The target is acetyl-CoA synthetase from Streptomyces.

Target sequence: MTPSSSPRGTTTATPSSGCVAGSATVTHSSGDASVESLCVRSGTTVTVVLEPRSQGSWPQPRSSNPMLALVASSVADGKGGLRVTVRAARIGAASVTWGPENAPLFTLRLSVAAYPVQ

Starting binder: NNANLSEEEFYRLLRKNVRQEFRRRLRKGGRRGRREIREFLREMDEFADDPRYRRLLRRAKRIYRRWLREN

Structure prediction before any mutation:
Amino acid sequence: MTPSSSPRGTTTATPSSGCVAGSATVTHSSGDASVESLCVRSGTTVTVVLEPRSQGSWPQPRSSNPMLALVASSVADGKGGLRVTVRAARIGAASVTWGPENAPLFTLRLSVAAYPVQ
Amino acid sequence: NNANLSEEEFYRLLRKNVRQEFRRRLRKGGRRGRREIREFLREMDEFADDPRYRRLLRRAKRIYRRWLREN
Repeated sequence: MTPSSSPRGTTTATPSSGCVAGSATVTHSSGDASVESLCVRSGTTVTVVLEPRSQGSWPQPRSSNPMLALVASSVADGKGGLRVTVRAARIGAASVTWGPENAPLFTLRLSVAAYPVQ
Repeated sequence: NNANLSEEEFYRLLRKNVRQEFRRRLRKGGRRGRREIREFLREMDEFADDPRYRRLLRRAKRIYRRWLREN
């Protein structure tokens, strides 16, 4: 597992199999696992689509490290769902969390890797 | 759909997000709160190559050190 790989001197710079570049979409329903991990390259915009909950609306998300993973927008879809955009601005790791700190409804763990030269 | 943030808009959102997270950690208080604030400041220091992040870091450090003296 190599979420931040910059192979210099090789014939082909291959992105890590788990690291998305440019844009990524994560769709989450309340029946899914409450924690999900994603590897992206720096500069990637991550769109998180939260399906309506059976109980209540989705709270606003928060980033554990906004300098690395910035919550740029959080817009309700009018049907109980939430569409959130996160900008992966710098290399490192951060979490984006919805819900109470001691009992989160959903946590997205982001690993942000260097963008290879192309 | 979203990704066309101007630099000014990006910085404004960054400032807002950082302030919210910093305040959240200050409100926890106690040993856990202090540990999380120190960790946050250490993480921010890694981004000090950008003058705008550096400004935010300096302000956060000043607020935290004043808070420690008063508590």

Every structure and outcome here is computed rather than measured.

## Round 1: R24D

We begin with R24D, in the binder's first helix. This arginine lies against the target's R62, a like charge, and forms a salt bridge with its E101. The R24D form is predicted to grip less tightly, so we keep the starting design. It has no reliable placement, perhaps because aspartate turns the attraction to E101 into repulsion.

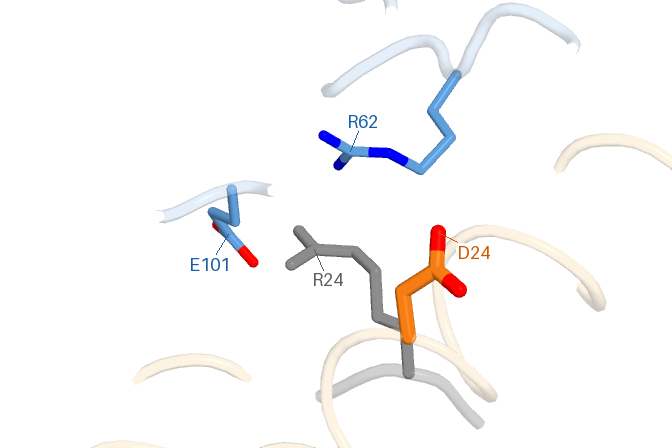
R24D, with the old side chain gray, the new one orange, and target residues R62 and E101 blue. The close-ups each come from a single predicted structure, whose polar contacts are dashed; the text goes by what most predictions agree on, which may be fewer bonds.

## Round 2: E43M

In helix 2, E43M replaces a glutamate that only grazes the target's S64 and N65. The variant is predicted to associate more readily and becomes the current lead. Methionine settles against target N65 and M67, though binder R25 loses its hydrogen bond to the target's S64 backbone. A long, nonpolar side chain probably suits this loop.

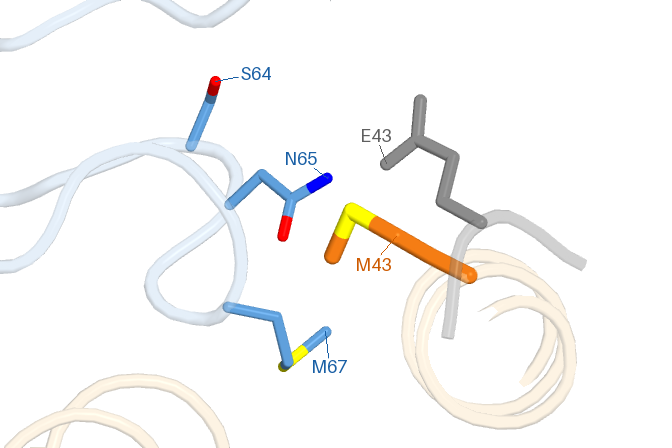
E43M beside target S64, N65 and M67.

## Round 3: A3D+R25L

Now consider A3D+R25L. Binder A3, in a loop, touches target T45 and makes a backbone hydrogen bond with target R87, while R25, in helix 1, brushes target S64. The pair presumably makes the binder inferior to the current lead. Aspartate only skims alanine's partners and leucine makes no lasting contact, so either could be responsible.

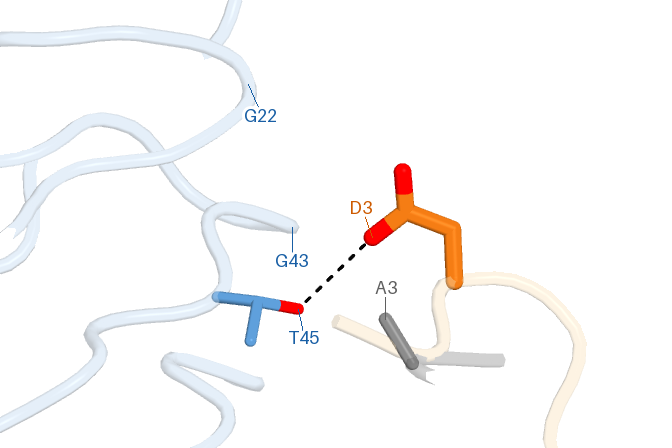
A3D near target G22, G43 and T45, with the old binder laid onto the new pose.

## Round 4: N17L

N17L changes a helix 1 asparagine that rests on the target's P66 and L70 and hydrogen-bonds to its V71 backbone. Predicted affinity worsens. Leucine keeps the packing but cannot make that bond, which is the likely cost. Binder A3 and M43 also lose their hold on target T45 and M67, respectively.

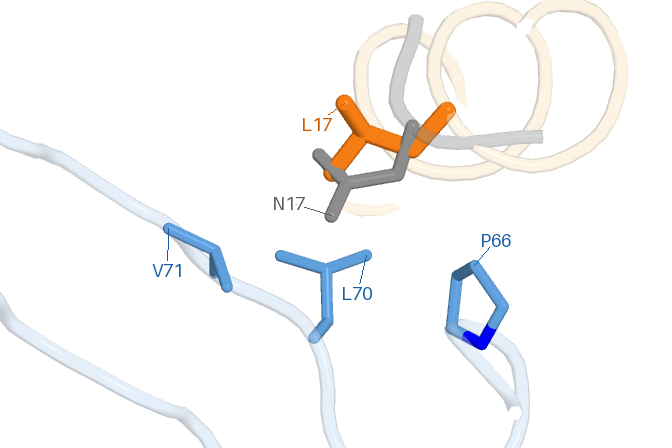
N17L beside target P66, L70 and V71.

## Round 5: F47R

F47R replaces a helix 2 ring that lies against the target's M67 and R90. The model says this greatly weakens the interface. No dependable pose emerges; plausibly, arginine gives up nonpolar packing and brings a positive charge too near R90.

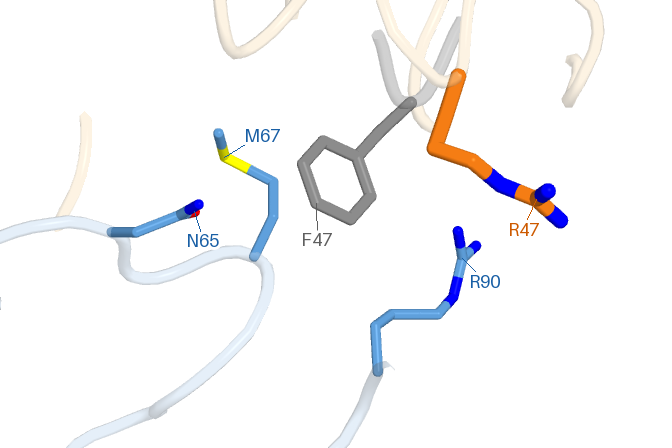
F47R laid onto the earlier design's pose, with target N65, M67 and R90.

## Round 6: M43Q

M43Q takes us back to the binder methionine resting on target N65 and M67. We would expect this variant to bind more weakly than the current lead. Glutamine merely brushes that loop, and binder A3 slips off target T45. Since the two side chains are similar in length, polarity is the likely problem.

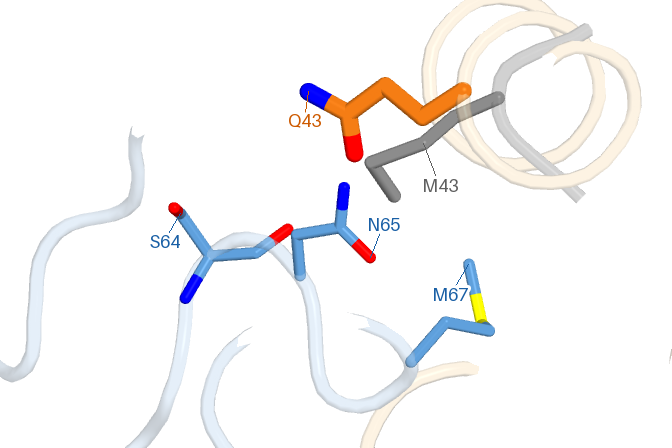
M43Q beside target S64, N65 and M67.

## Round 7: M43S

M43S puts a small, polar residue at the same contact with target N65 and M67. This form is predicted to grip far less tightly. Serine only grazes N65, apparently lacking both the reach and the nonpolar surface of methionine.

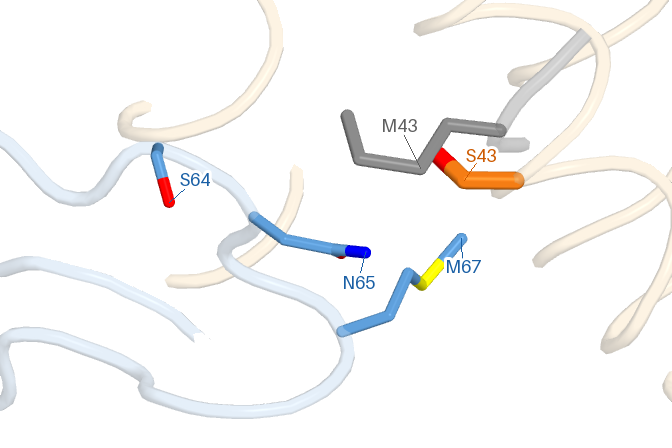
M43S beside target S64, N65 and M67.

## Round 8: E21D+R32K

E21D+R32K preserves both charges. Binder E21, in helix 1, leans on target P66, while R32, in helix 2, has no regular target partner. The variant is predicted to associate much less readily. Neither new residue holds a contact, binder R24 loses its bridge to target E101, and binder M43 leaves target M67. Shortening residue 21 may be the cause, but we cannot separate the mutations.

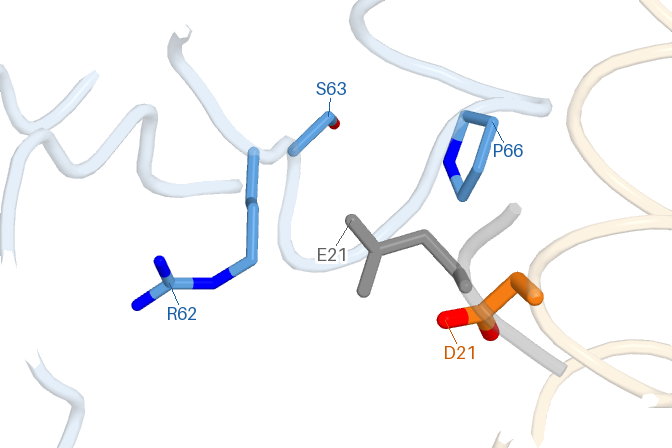
E21D beside target R62, S63 and P66.

## Round 9: L13I+V18R

Both mutations in L13I+V18R fall in helix 1, where L13 meets the target's L70 and A72, and V18 meets its P66. They presumably make the binder far inferior to the current lead. The variant cannot be placed with confidence. A bulky, charged arginine may fit poorly against proline, though this round alone cannot tell us.

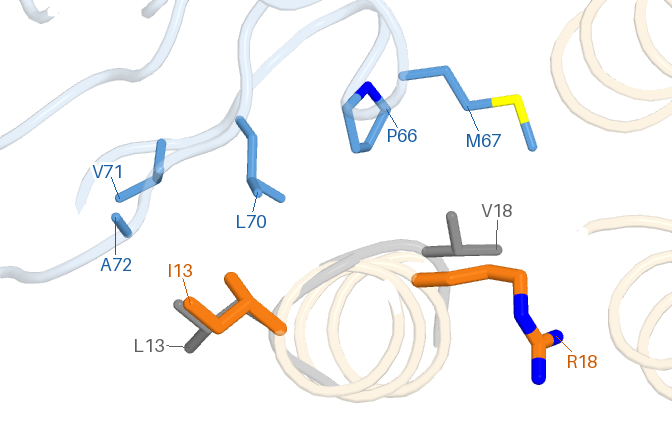
L13I+V18R with target P66, M67, L70, V71 and A72.

## Round 10: L13I

Here is L13I alone, changing the leucine that touches target L70 and A72. Predicted affinity is roughly maintained, and the current lead stays. Isoleucine keeps L70 and gives up A72 at little apparent cost. That points to V18R as the main trouble in the previous round.

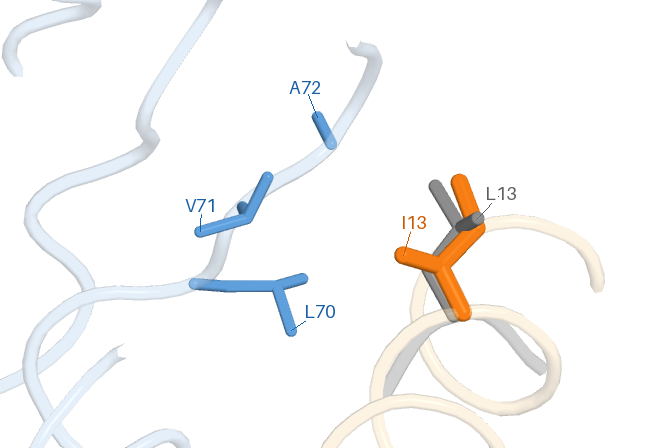
L13I beside target L70, V71 and A72.

## Round 11: L13F

L13F brings an aromatic ring to that same contact with target L70 and A72. The model says the interface weakens sharply. There is no trustworthy pose to inspect, but the site may accommodate leucine or isoleucine and lack room for a ring.

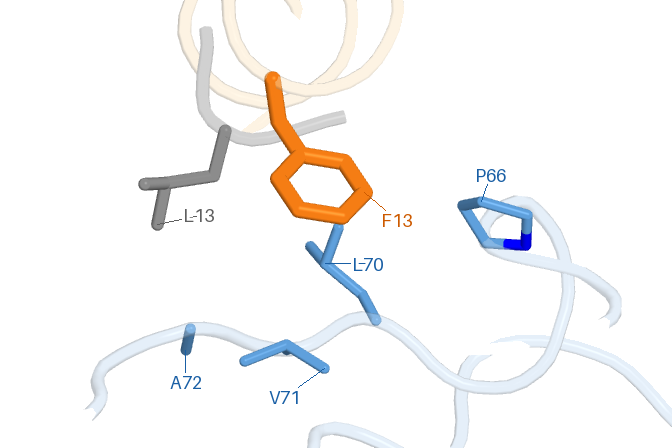
L13F laid onto the earlier design's pose, with target P66, L70, V71 and A72.

## Round 12: M43N

With M43N, an amide replaces the methionine lying on target N65 and M67. We would expect much weaker binding. Asparagine hardly reaches either partner, and binder A3 loses target T45. Length and nonpolar character both seem to matter, since the short polar residues fare worse here than glutamine.

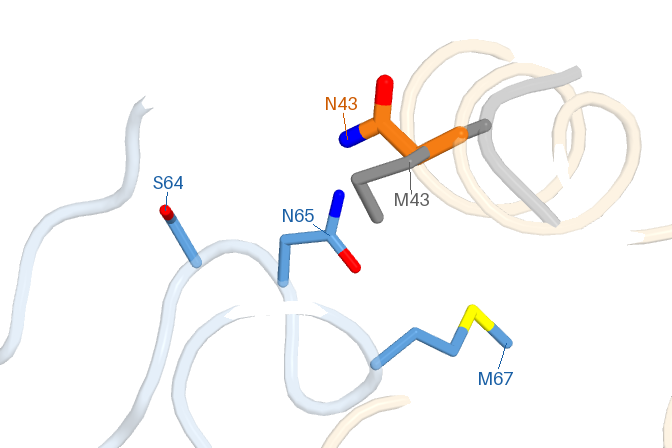
M43N beside target S64, N65 and M67.

## Round 13: F10D

F10D changes a helix 1 phenylalanine that covers the target's L70 and A89. This form is predicted to grip far less tightly. Aspartate trades that packing for a salt bridge to target R87, while binder A3 and R24 lose their links to target T45 and E101, respectively. The new charge pair apparently cannot replace the ring's nonpolar contact.

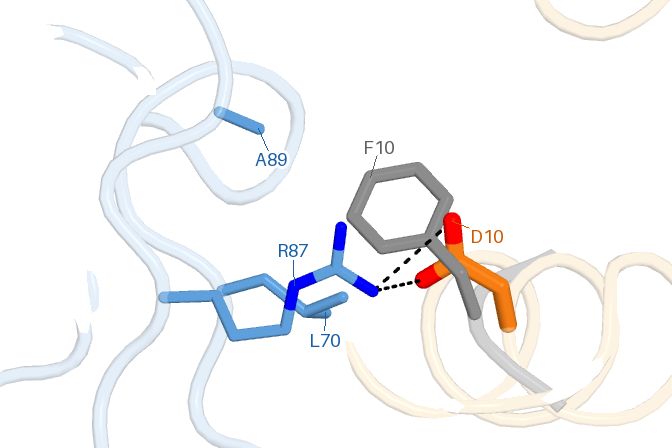
F10D beside target L70, R87 and A89.

## Round 14: A3D+F47L

A3D+F47L alters the loop alanine touching target T45 and R87, and the helix 2 ring on target M67 and R90. The variant is predicted to associate far less readily. Aspartate makes no stable contact. Leucine keeps M67 and makes a backbone hydrogen bond with R90, but binder M43 loses M67. Removing the ring may contribute, though neither mutation is tested alone.

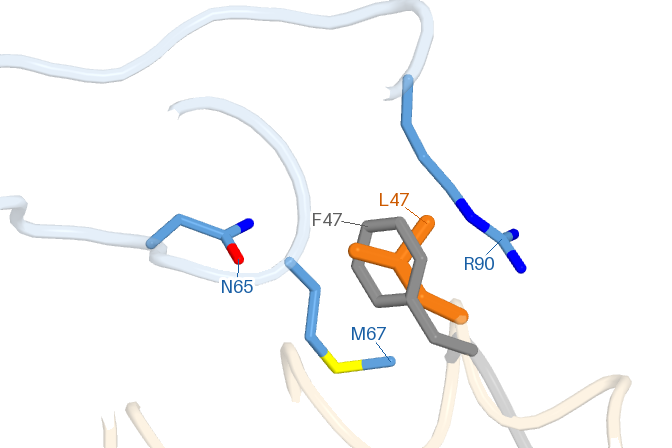
F47L beside target N65, M67 and R90.

## Round 15: Y53I

Over in helix 3, Y53I replaces a tyrosine that rests on the target's M67. In predicted binding, this makes the binder far superior, and it becomes the current lead. Isoleucine still touches M67, while binder L5 gains target R87 and binder A3 loses target T45. The compact side chain may fit better, but these contacts do not explain so large a gain.

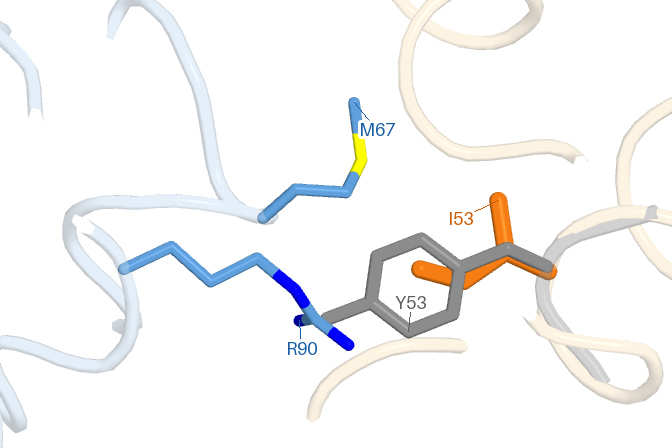
Y53I beside target M67 and R90.

## Round 16: Y11K

Y11K changes a helix 1 tyrosine that just brushes the target's R90. Predicted affinity falls relative to the current lead. Lysine finds no lasting contact, and its positive charge may be unwelcome near that arginine.

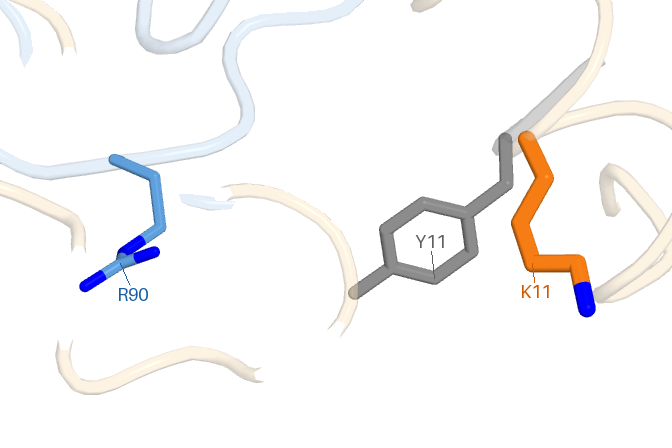
Y11K beside target R90.

## Round 17: F10Y+N17Q

F10Y+N17Q revisits helix 1, where F10 covers target L70 and A89, and N17 touches target P66 and L70 while hydrogen-bonding to the V71 backbone. The model says the pair strengthens the interface, so it becomes the current lead.

Tyrosine keeps L70 but loses A89. Glutamine retains asparagine's contacts, hydrogen bond included, and adds packing against V71. Elsewhere, binder L5 moves from target R87 to A72, binder E21 gains target P66 as binder F40 loses it, and binder D49 replaces D50 in the salt bridge to target R90. Glutamine's reach may help, but we cannot credit either mutation alone.

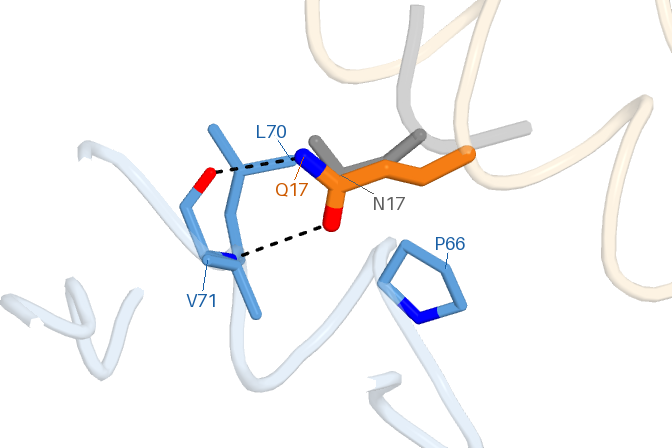
N17Q beside target P66, L70 and V71.

## Round 18: F47Y

F47Y adds a hydroxyl to the helix 2 ring, which now touches target M67, L68 and R90. We would expect about equally tight binding, so the current lead stays. Tyrosine keeps M67 and R90, loses L68 and hydrogen-bonds to target N65, changes that may cancel out.

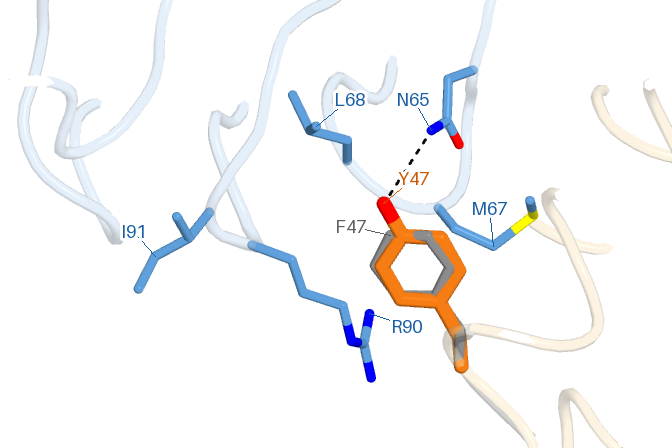
F47Y with target N65, M67, L68, R90 and I91.

## What this target wants

Our best design carries F10Y+N17Q+E43M+Y53I and is predicted to bind far better than the starting binder.

Final sequence: NNANLSEEEYYRLLRKQVRQEFRRRLRKGGRRGRREIREFLRMMDEFADDPRIRRLLRRAKRIYRRWLREN

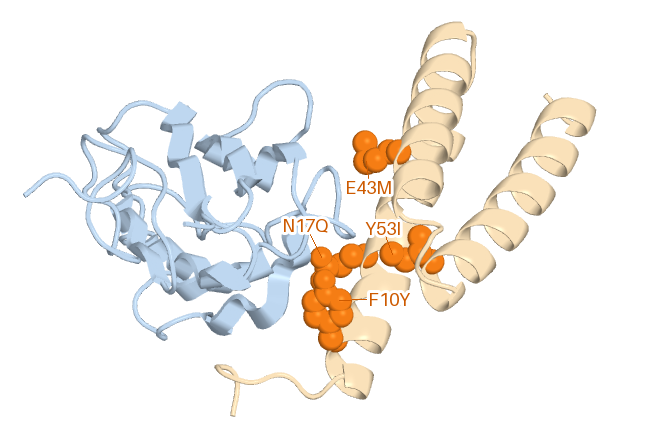
The whole final complex, with the target pale blue, the binder pale orange and the mutated side chains as orange spheres.

The predictions favor nonpolar packing around the target's M67. On the binder, that means a long methionine at 43, isoleucine over tyrosine at 53, and phenylalanine or tyrosine at 47, with M44 alongside.

Along the target's P66 and its strand from L70 to A72, they favor a binder with an aromatic ring at 10, leucine or isoleucine at 13, and an amide at 17 that can hydrogen-bond to the target's V71 backbone. Binder L14, V18 and E21 complete this face. At the edges, binder R24 and K28 pair with target E101, and binder D49 with target R90.

They disfavor polar residues at binder position 43, especially short ones, as well as phenylalanine at 13, leucine at 17, lysine at 11 and charge reversal at 24. They also argue strongly against putting charge into the nonpolar contacts, as with aspartate at 10, arginine at 47 and probably arginine at 18.